Q: A phenylalanine juts from a helix in the GAT domain of human GGA2, and a 64-residue minibinder is modelled against the surface around it.

The target: DEEKSKLLTRLLKSNHPEDLQAANRLIKNLVKEEQEKSEKVSKRVSAVEEVRSHVKVLQEMLSMYRRPGQAPPDQEALQVVYERCEKLRPTLFRLASDTTDDDDALAEILQANDLLTQGVLLYKQVME

The starting binder: MSEVERVYRRVLDGDMDWEEALEEIYDEIEETGSDGWSAEDEELLDEIEREWLKEKLARRRRRR

How do they meet?

A: The binder's second and third helices flank that residue, target Phe93, and the loop between them reaches target Glu86 and Lys124. Every structure here is computed, and every verdict on binding comes from a prediction rather than a measurement. Residues mentioned with numbers up to 64 are the binder's; those from 79 upward are the target's.

Q: What does p.Leu53Phe do?

A: Leu53, in the third helix, rests on target Leu110. The substitution scores below the starting design, which remains the parent sequence. The ring touches Ala96 as well as Leu110, so the contacts do not explain the drop.

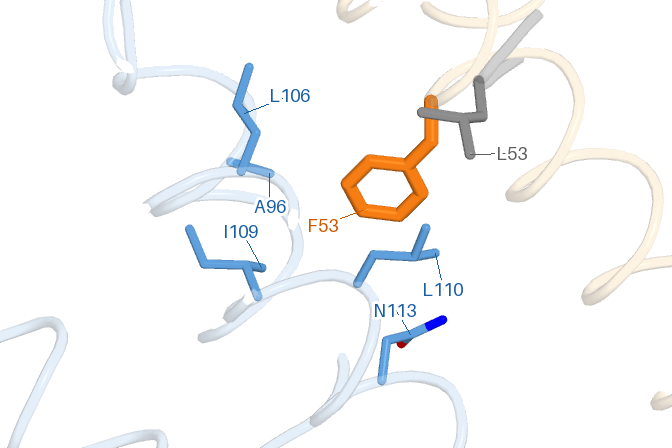
The p.Leu53Phe site, with the old side chain gray, the new one orange, and target Ala96, Leu106, Ile109, Leu110 and Asn113 blue. In every panel, a dashed line is a polar contact in that particular model; the text goes by what most predictions agree on, which may be fewer bonds.

Q: And p.Tyr26Val with p.Ser34Tyr?

A: Tyr26, in the second helix, lies across target Arg89, Pro90 and Phe93, while loop residue Ser34 hydrogen-bonds to Glu86 and Lys124. The pair ranks far worse. Val26 trades Arg89 for Arg94, and Tyr34 bonds to Glu86 and Arg89 but loses Lys124. Either the missing ring or the bulkier loop could be responsible.

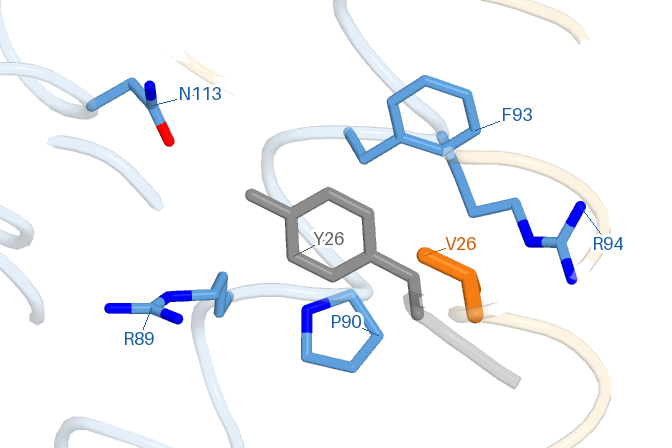
The p.Tyr26Val site with target Arg89, Pro90, Phe93 and Arg94.

Q: What about p.Leu22Trp, p.Ser34Arg and p.Leu57Ile together?

A: Leu22, in the second helix, sits against target Phe93, Ser34 bonds to Glu86 and Lys124, and Leu57 in the third helix has no stable partner. This step comes out far behind in the prediction. The binder cannot be placed reliably, so no new contacts are available to explain why.

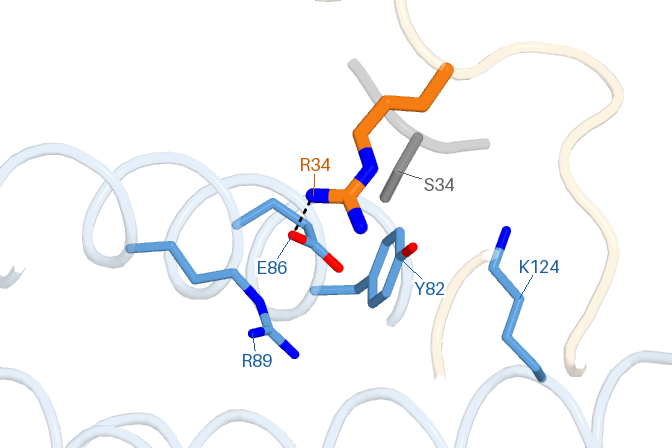
The p.Ser34Arg site with target Tyr82, Glu86, Arg89 and Lys124.

Q: How does p.Ser38Thr fare?

A: Ser38 is a loop residue with no lasting target contact. The substitution ranks better and enters the parent sequence. Thr38 has no lasting contact either, but Ser34 gains a backbone hydrogen bond to target Glu86. The branched threonine may act indirectly by shaping the loop.

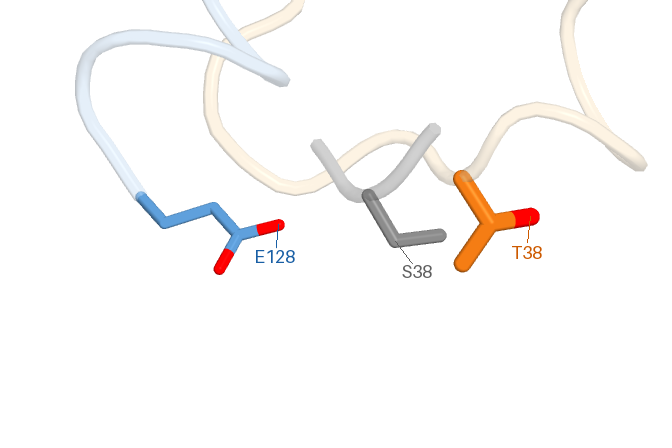
The p.Ser38Thr site with target Glu128.

Q: What happens with p.Ser34Ala and p.Ala39Leu?

A: Ser34 now bonds to target Glu86, Arg89 and Lys124; Ala39, early in the third helix, grazes Leu121. The pair scores about level and is not kept. Leu39 lies against Lys124 and Gln125 and makes a backbone bond to Glu128, while Ala34 merely rests on Glu86. Gains and losses may cancel.

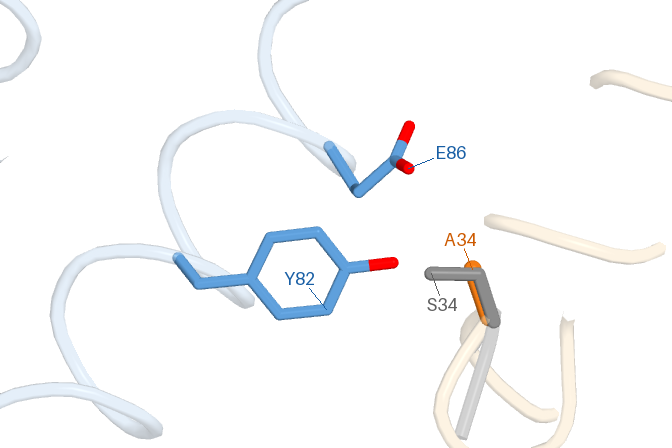
The p.Ser34Ala site with target Tyr82 and Glu86, the old binder overlaid on the new pose.

Q: And p.Asp35Ile, p.Ala39Leu and p.Arg60Asn?

A: Loop residue Asp35 bonds to target Tyr82 but sits near the similarly negative Glu86. Ala39 grazes Leu121, and Arg60, late in the third helix, touches Asp101 and forms a salt bridge with Asp103. The trio is predicted to boost binding, and all three carry forward.

Ile35 nestles against Gln79, Tyr82 and Tyr123, with a backbone bond to Lys124. Leu39 covers Leu121, Lys124 and Gln125, while Asn60 has no steady partner. Replacing charge repulsion with nonpolar packing plausibly helps, though no substitution can be credited alone.

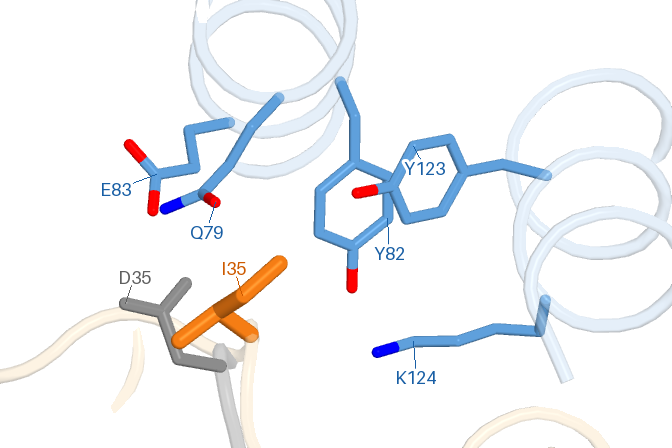
The p.Asp35Ile site with target Gln79, Tyr82, Tyr123 and Lys124, the old binder overlaid on the new pose.

Q: What comes of p.Glu42Val, p.Asp46Ala and p.Glu51Asp?

A: All lie in the third helix. Glu42, though near target Glu86, pairs with Arg89, bonds to Tyr82 and touches Lys124. Asp46 meets Thr117, and Glu51 has no regular contact. The step ranks worse and is dropped. Val42 turns to Val120 and Leu121, and Ala46 still meets Thr117. Valine's poor fit in helices may contribute, but the effects cannot be separated.

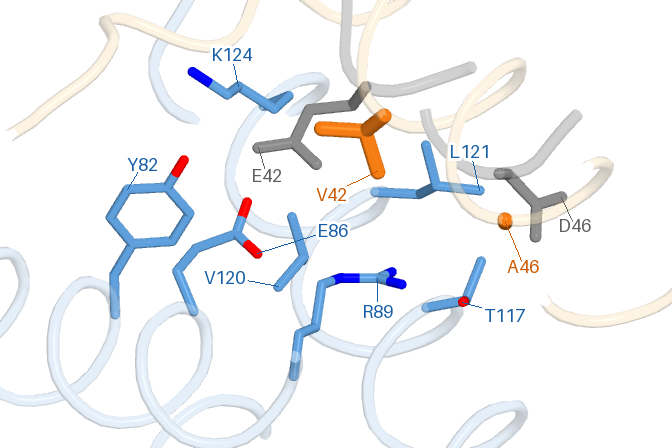
The p.Glu42Val and p.Asp46Ala sites with target Tyr82, Arg89, Thr117, Val120 and Leu121.

Q: What about removing a hydroxyl with p.Tyr26Phe?

A: Tyr26 spans target Arg89, Pro90 and Phe93. The variant scores below the parent sequence. Phe26 keeps those partners, so local contacts offer no explanation. Ile35 loses Gln79 and Tyr82, which may reflect a shift in how the binder sits.

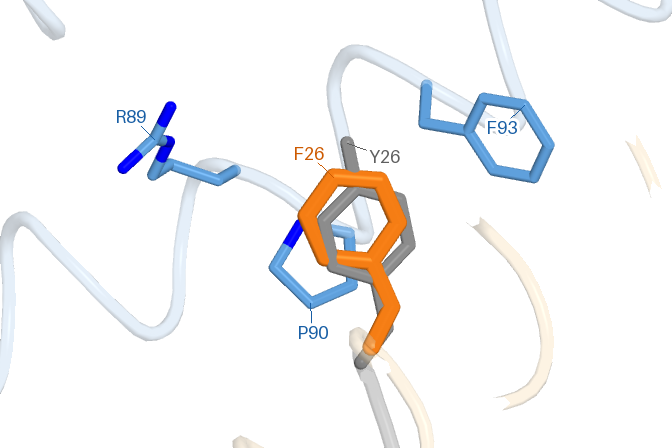
The p.Tyr26Phe site with target Arg89, Pro90 and Phe93.

Q: And p.Ser34Ala alone?

A: In this parent sequence, Ser34 bonds to target Tyr82 and Lys124 and leans on Glu86. The ranking hardly moves, and serine stays. Ala34 keeps only the Glu86 contact, suggesting that the serine's hydrogen bonds are dispensable here.

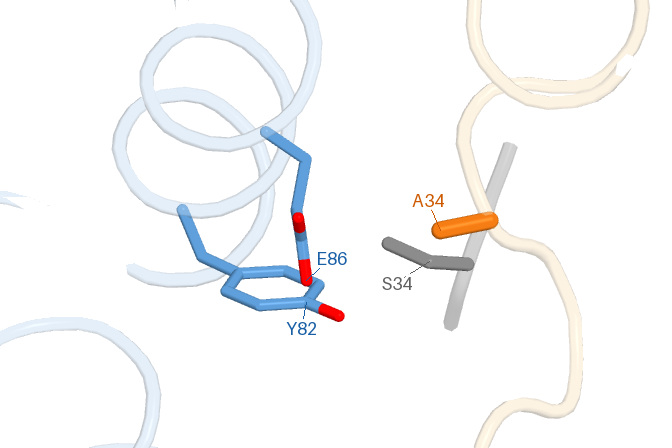
The p.Ser34Ala site with target Tyr82 and Glu86.

Q: How do p.Ser34Gly and p.Glu42Leu compare?

A: Ser34 has those same partners, and Glu42 engages target Tyr82, Arg89 and Lys124. The pair comes out about even and is not adopted. Gly34 retains a backbone bond to Tyr82, while Leu42 settles against Val120, Leu121 and Lys124. Nonpolar packing and relief from Glu86 repulsion may offset the lost salt bridge.

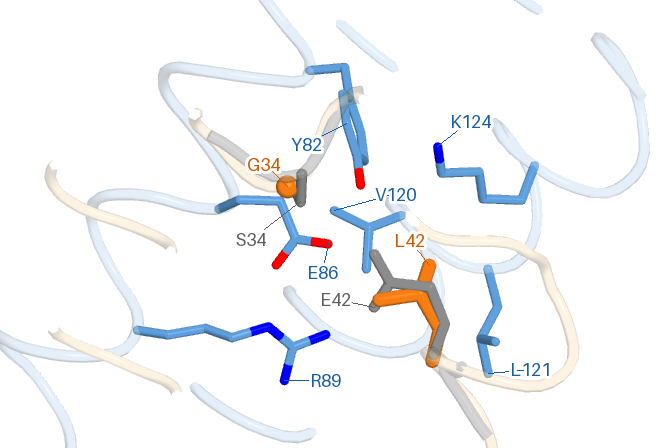
The p.Glu42Leu and p.Ser34Gly sites with target Tyr82, Arg89, Val120, Leu121 and Lys124.

Q: What do p.Glu43Ser and p.Lys56Leu do?

A: Both sit in the third helix. Glu43 brushes target Leu121; Lys56 lies along Leu106 and bonds to the backbone of Ala96, Ser97 and Thr99. Together they are predicted to diminish binding. Ser43 has no stable contact, Leu56 keeps only Leu106, and Glu42 loses its bond to Tyr82. The cost could arise at either position, perhaps because serine supports a helix less well.

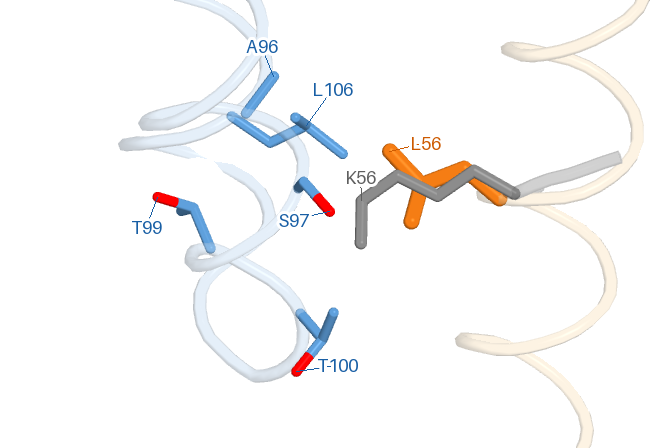
The p.Lys56Leu site with target Ala96, Ser97, Thr99 and Leu106.

Q: And p.Leu57Ile by itself?

A: Leu57 only skims target Leu106. The isomer ranks about the same, so leucine stays. Ile57 makes no lasting contact, and there is probably little to lose at this edge of the interface.

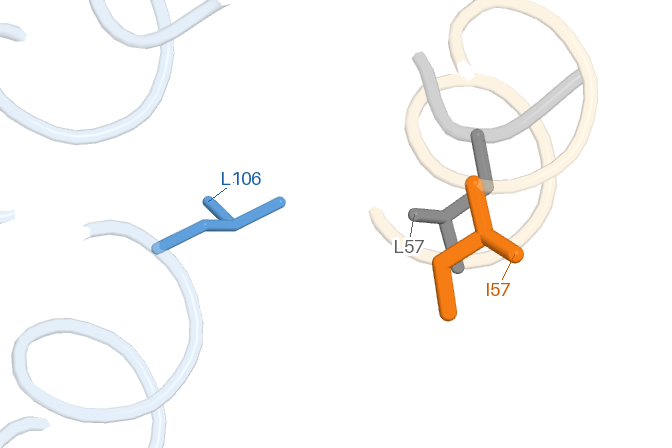
The p.Leu57Ile site with target Leu106.

Q: What about p.Glu49Tyr with p.Leu57Asn?

A: Glu49, midway along the third helix, forms a salt bridge with target Arg89 and bonds to Asn113; Leu57 skims Leu106. Predicted binding is essentially unchanged, and neither is kept. Tyr49 preserves the Asn113 bond and adds packing against Leu110 and Asn113, possibly compensating for the salt bridge. Asn57 finds no steady partner.

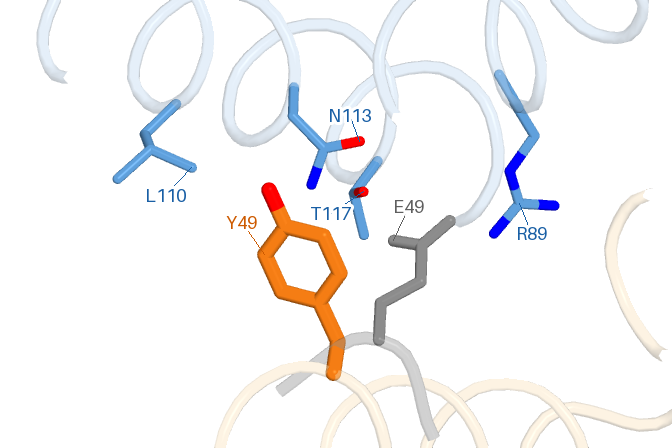
The p.Glu49Tyr site with target Arg89, Leu110, Asn113 and Thr117.

Q: How does p.Leu45Phe fare?

A: Leu45, in the third helix, rests against target Arg89. This step scores far below the parent sequence. Phe45 hardly reaches Arg89, and binder Ile29, Glu30 and Ser34 lose contacts with Lys87, Pro90 and Tyr82, respectively. The ring may be too bulky here, disturbing the neighbouring helix and loop.

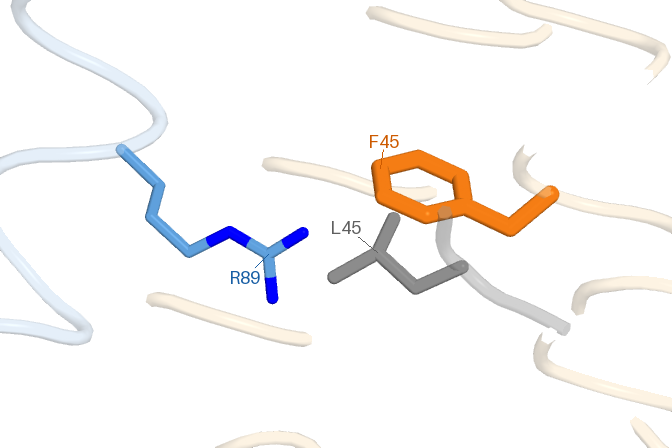
The p.Leu45Phe site with target Arg89.

Q: And p.Ile35Ser with p.Glu42Val?

A: Ile35 sits among target Gln79, Tyr82 and Tyr123, and Glu42 engages Tyr82, Arg89 and Lys124. The pair comes out behind in the prediction. Ser35 retains only the backbone bond to Lys124, and Val42 again meets Val120 and Leu121. Lost packing against the tyrosines is a plausible cost, although valine could also be responsible.

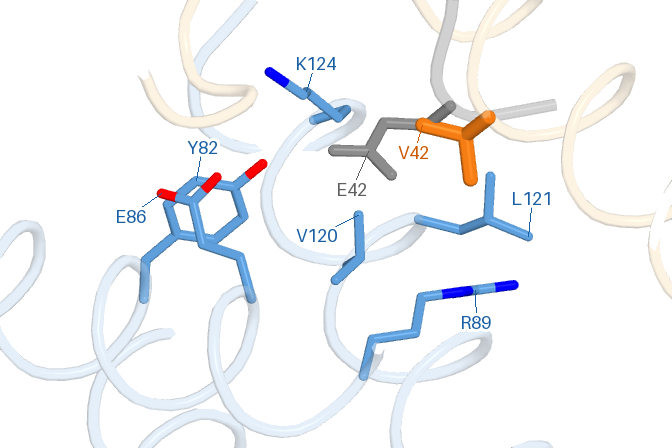
The p.Glu42Val site with target Tyr82, Arg89, Val120 and Leu121.

Q: What happens when p.Ser34Ala accompanies p.Leu53Phe?

A: Ser34 contacts target Tyr82, Glu86 and Lys124, while Leu53 touches Leu110. The combination ranks slightly better and becomes the parent sequence. Ala34 rests on Glu86, and Phe53 spreads across Ala96, Leu106, Ile109, Leu110 and Asn113.

Since p.Ser34Ala alone is neutral on the same parent sequence, the ring's coverage of this largely nonpolar patch likely supplies the small gain. Yet p.Leu53Phe sets the starting design back, so its value appears to depend on the rest of the binder.

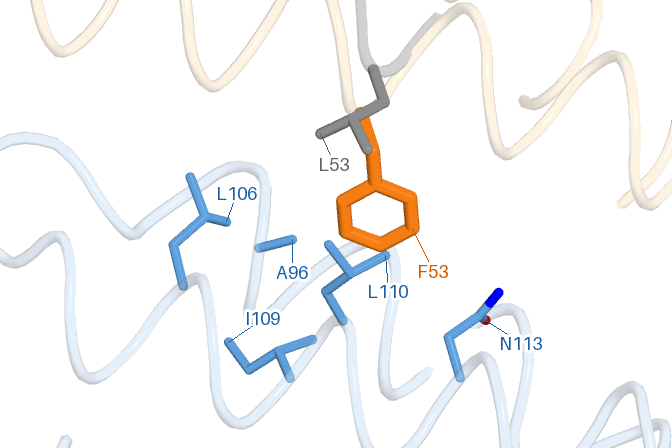
The p.Leu53Phe site with target Ala96, Leu106, Ile109, Leu110 and Asn113.

Q: What of p.Glu42Val, p.Asp46Ala and p.Trp52Phe?

A: Glu42 holds target Tyr82 and Arg89, Asp46 meets Thr117, and Trp52 in the third helix covers Phe93, Ala96 and Ser97. The trio ranks worse. Val42 swaps polar bonds for packing, Ala46 scarcely reaches Thr117, and the smaller Phe52 loses Ser97. Any of these could contribute.

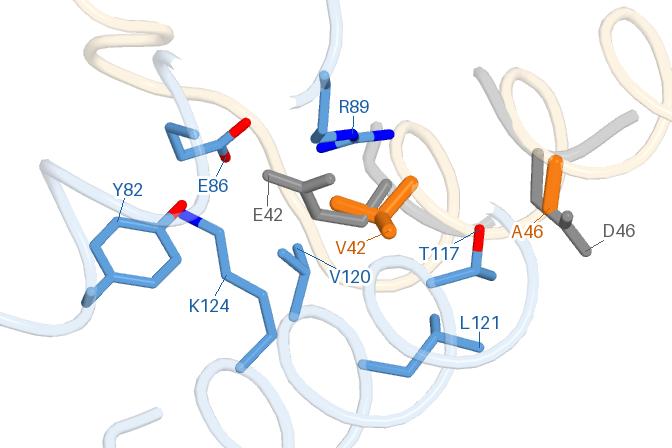
The p.Glu42Val and p.Asp46Ala sites with target Tyr82, Arg89, Thr117, Val120 and Lys124.

Q: And p.Leu45Val with p.Asp46Ala?

A: Leu45 leans on target Arg89, and Asp46 on Thr117. This step comes out ahead in the prediction, and both substitutions join the parent sequence. The new side chains only brush the target, but Ala34 gains backbone bonds to Tyr82 and Lys124, and Ile35 regains Gln79. Smaller residues may let the loop seat more closely, which fits the large penalty for Phe45, though neither substitution is isolated.

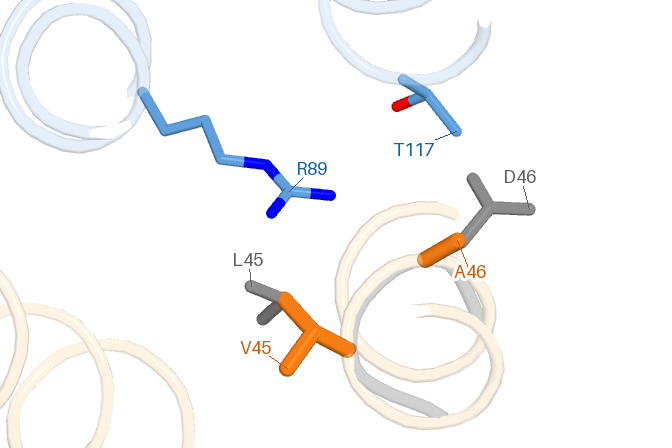
The p.Asp46Ala and p.Leu45Val sites with target Arg89 and Thr117.

Q: What does p.Lys56Val do?

A: Lys56 bonds to the backbone of target Ser97 and Thr99 and lies against Ser97 and Leu106. The variant scores about level, so lysine stays. Val56 keeps only Leu106, while Asn60 picks up Leu106 and a hydrogen bond to Asp103. The lysine's bonds seem replaceable here, which cautions against blaming their loss for the earlier drop with Leu56.

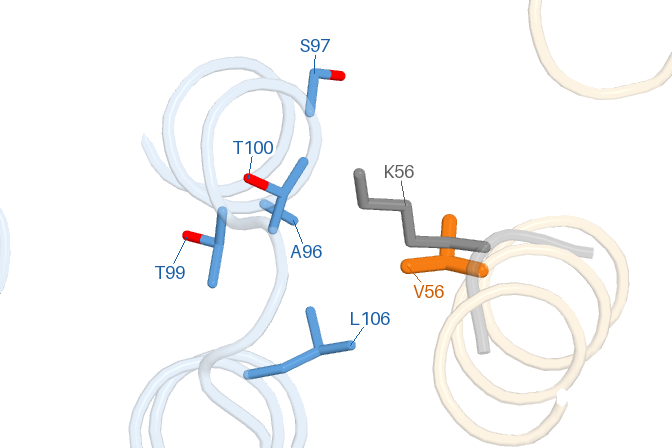
The p.Lys56Val site with target Ala96, Ser97, Thr99 and Leu106.

Q: Which design ranks best overall?

A: The one carrying p.Ser34Ala, p.Asp35Ile, p.Ser38Thr, p.Ala39Leu, p.Leu45Val, p.Asp46Ala, p.Leu53Phe and p.Arg60Asn. It ranks far better than the start, and its interface is predicted with confidence.

Its sequence: MSEVERVYRRVLDGDMDWEEALEEIYDEIEETGAIGWTLEDEELVAEIEREWFKEKLARNRRRR

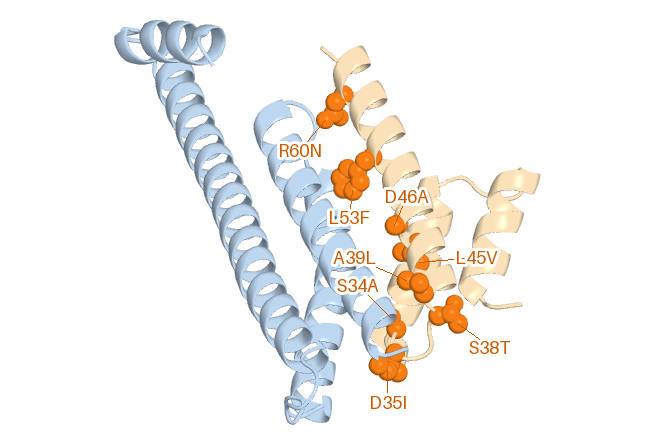
The whole final complex, with the target pale blue, the binder pale orange and side chains that differ from the start as orange spheres.

Q: What does this target want from a binder?

A: The predictions favor aromatic and nonpolar cover around target Phe93, supplied by binder Leu22, Tyr26 and Trp52. Tyrosine is preferred to phenylalanine at 26; the evidence for the other two is weaker, because they change only alongside other residues. Phe53 appears useful when it can spread over the patch around target Ile109 and Leu110.

Around the loop, the favored designs have Thr38, nonpolar Ile35 against target Tyr82 and Tyr123, and Leu39 against Lys124 and Gln125. Serine, alanine and glycine are all tolerated at 34, and compact Val45 with Ala46 is favored as a pair. Glu42 and Glu49 complement target Arg89, although designs with Leu42 or Tyr49 hold level, as do those with Val56 or Ile57.

The predictions argue most directly against phenylalanine at 45 and against removing the Tyr26 hydroxyl. With less certainty, since the evidence comes from combined substitutions, they also disfavor large residues at 34, small polar ones at 35 and valine at 42.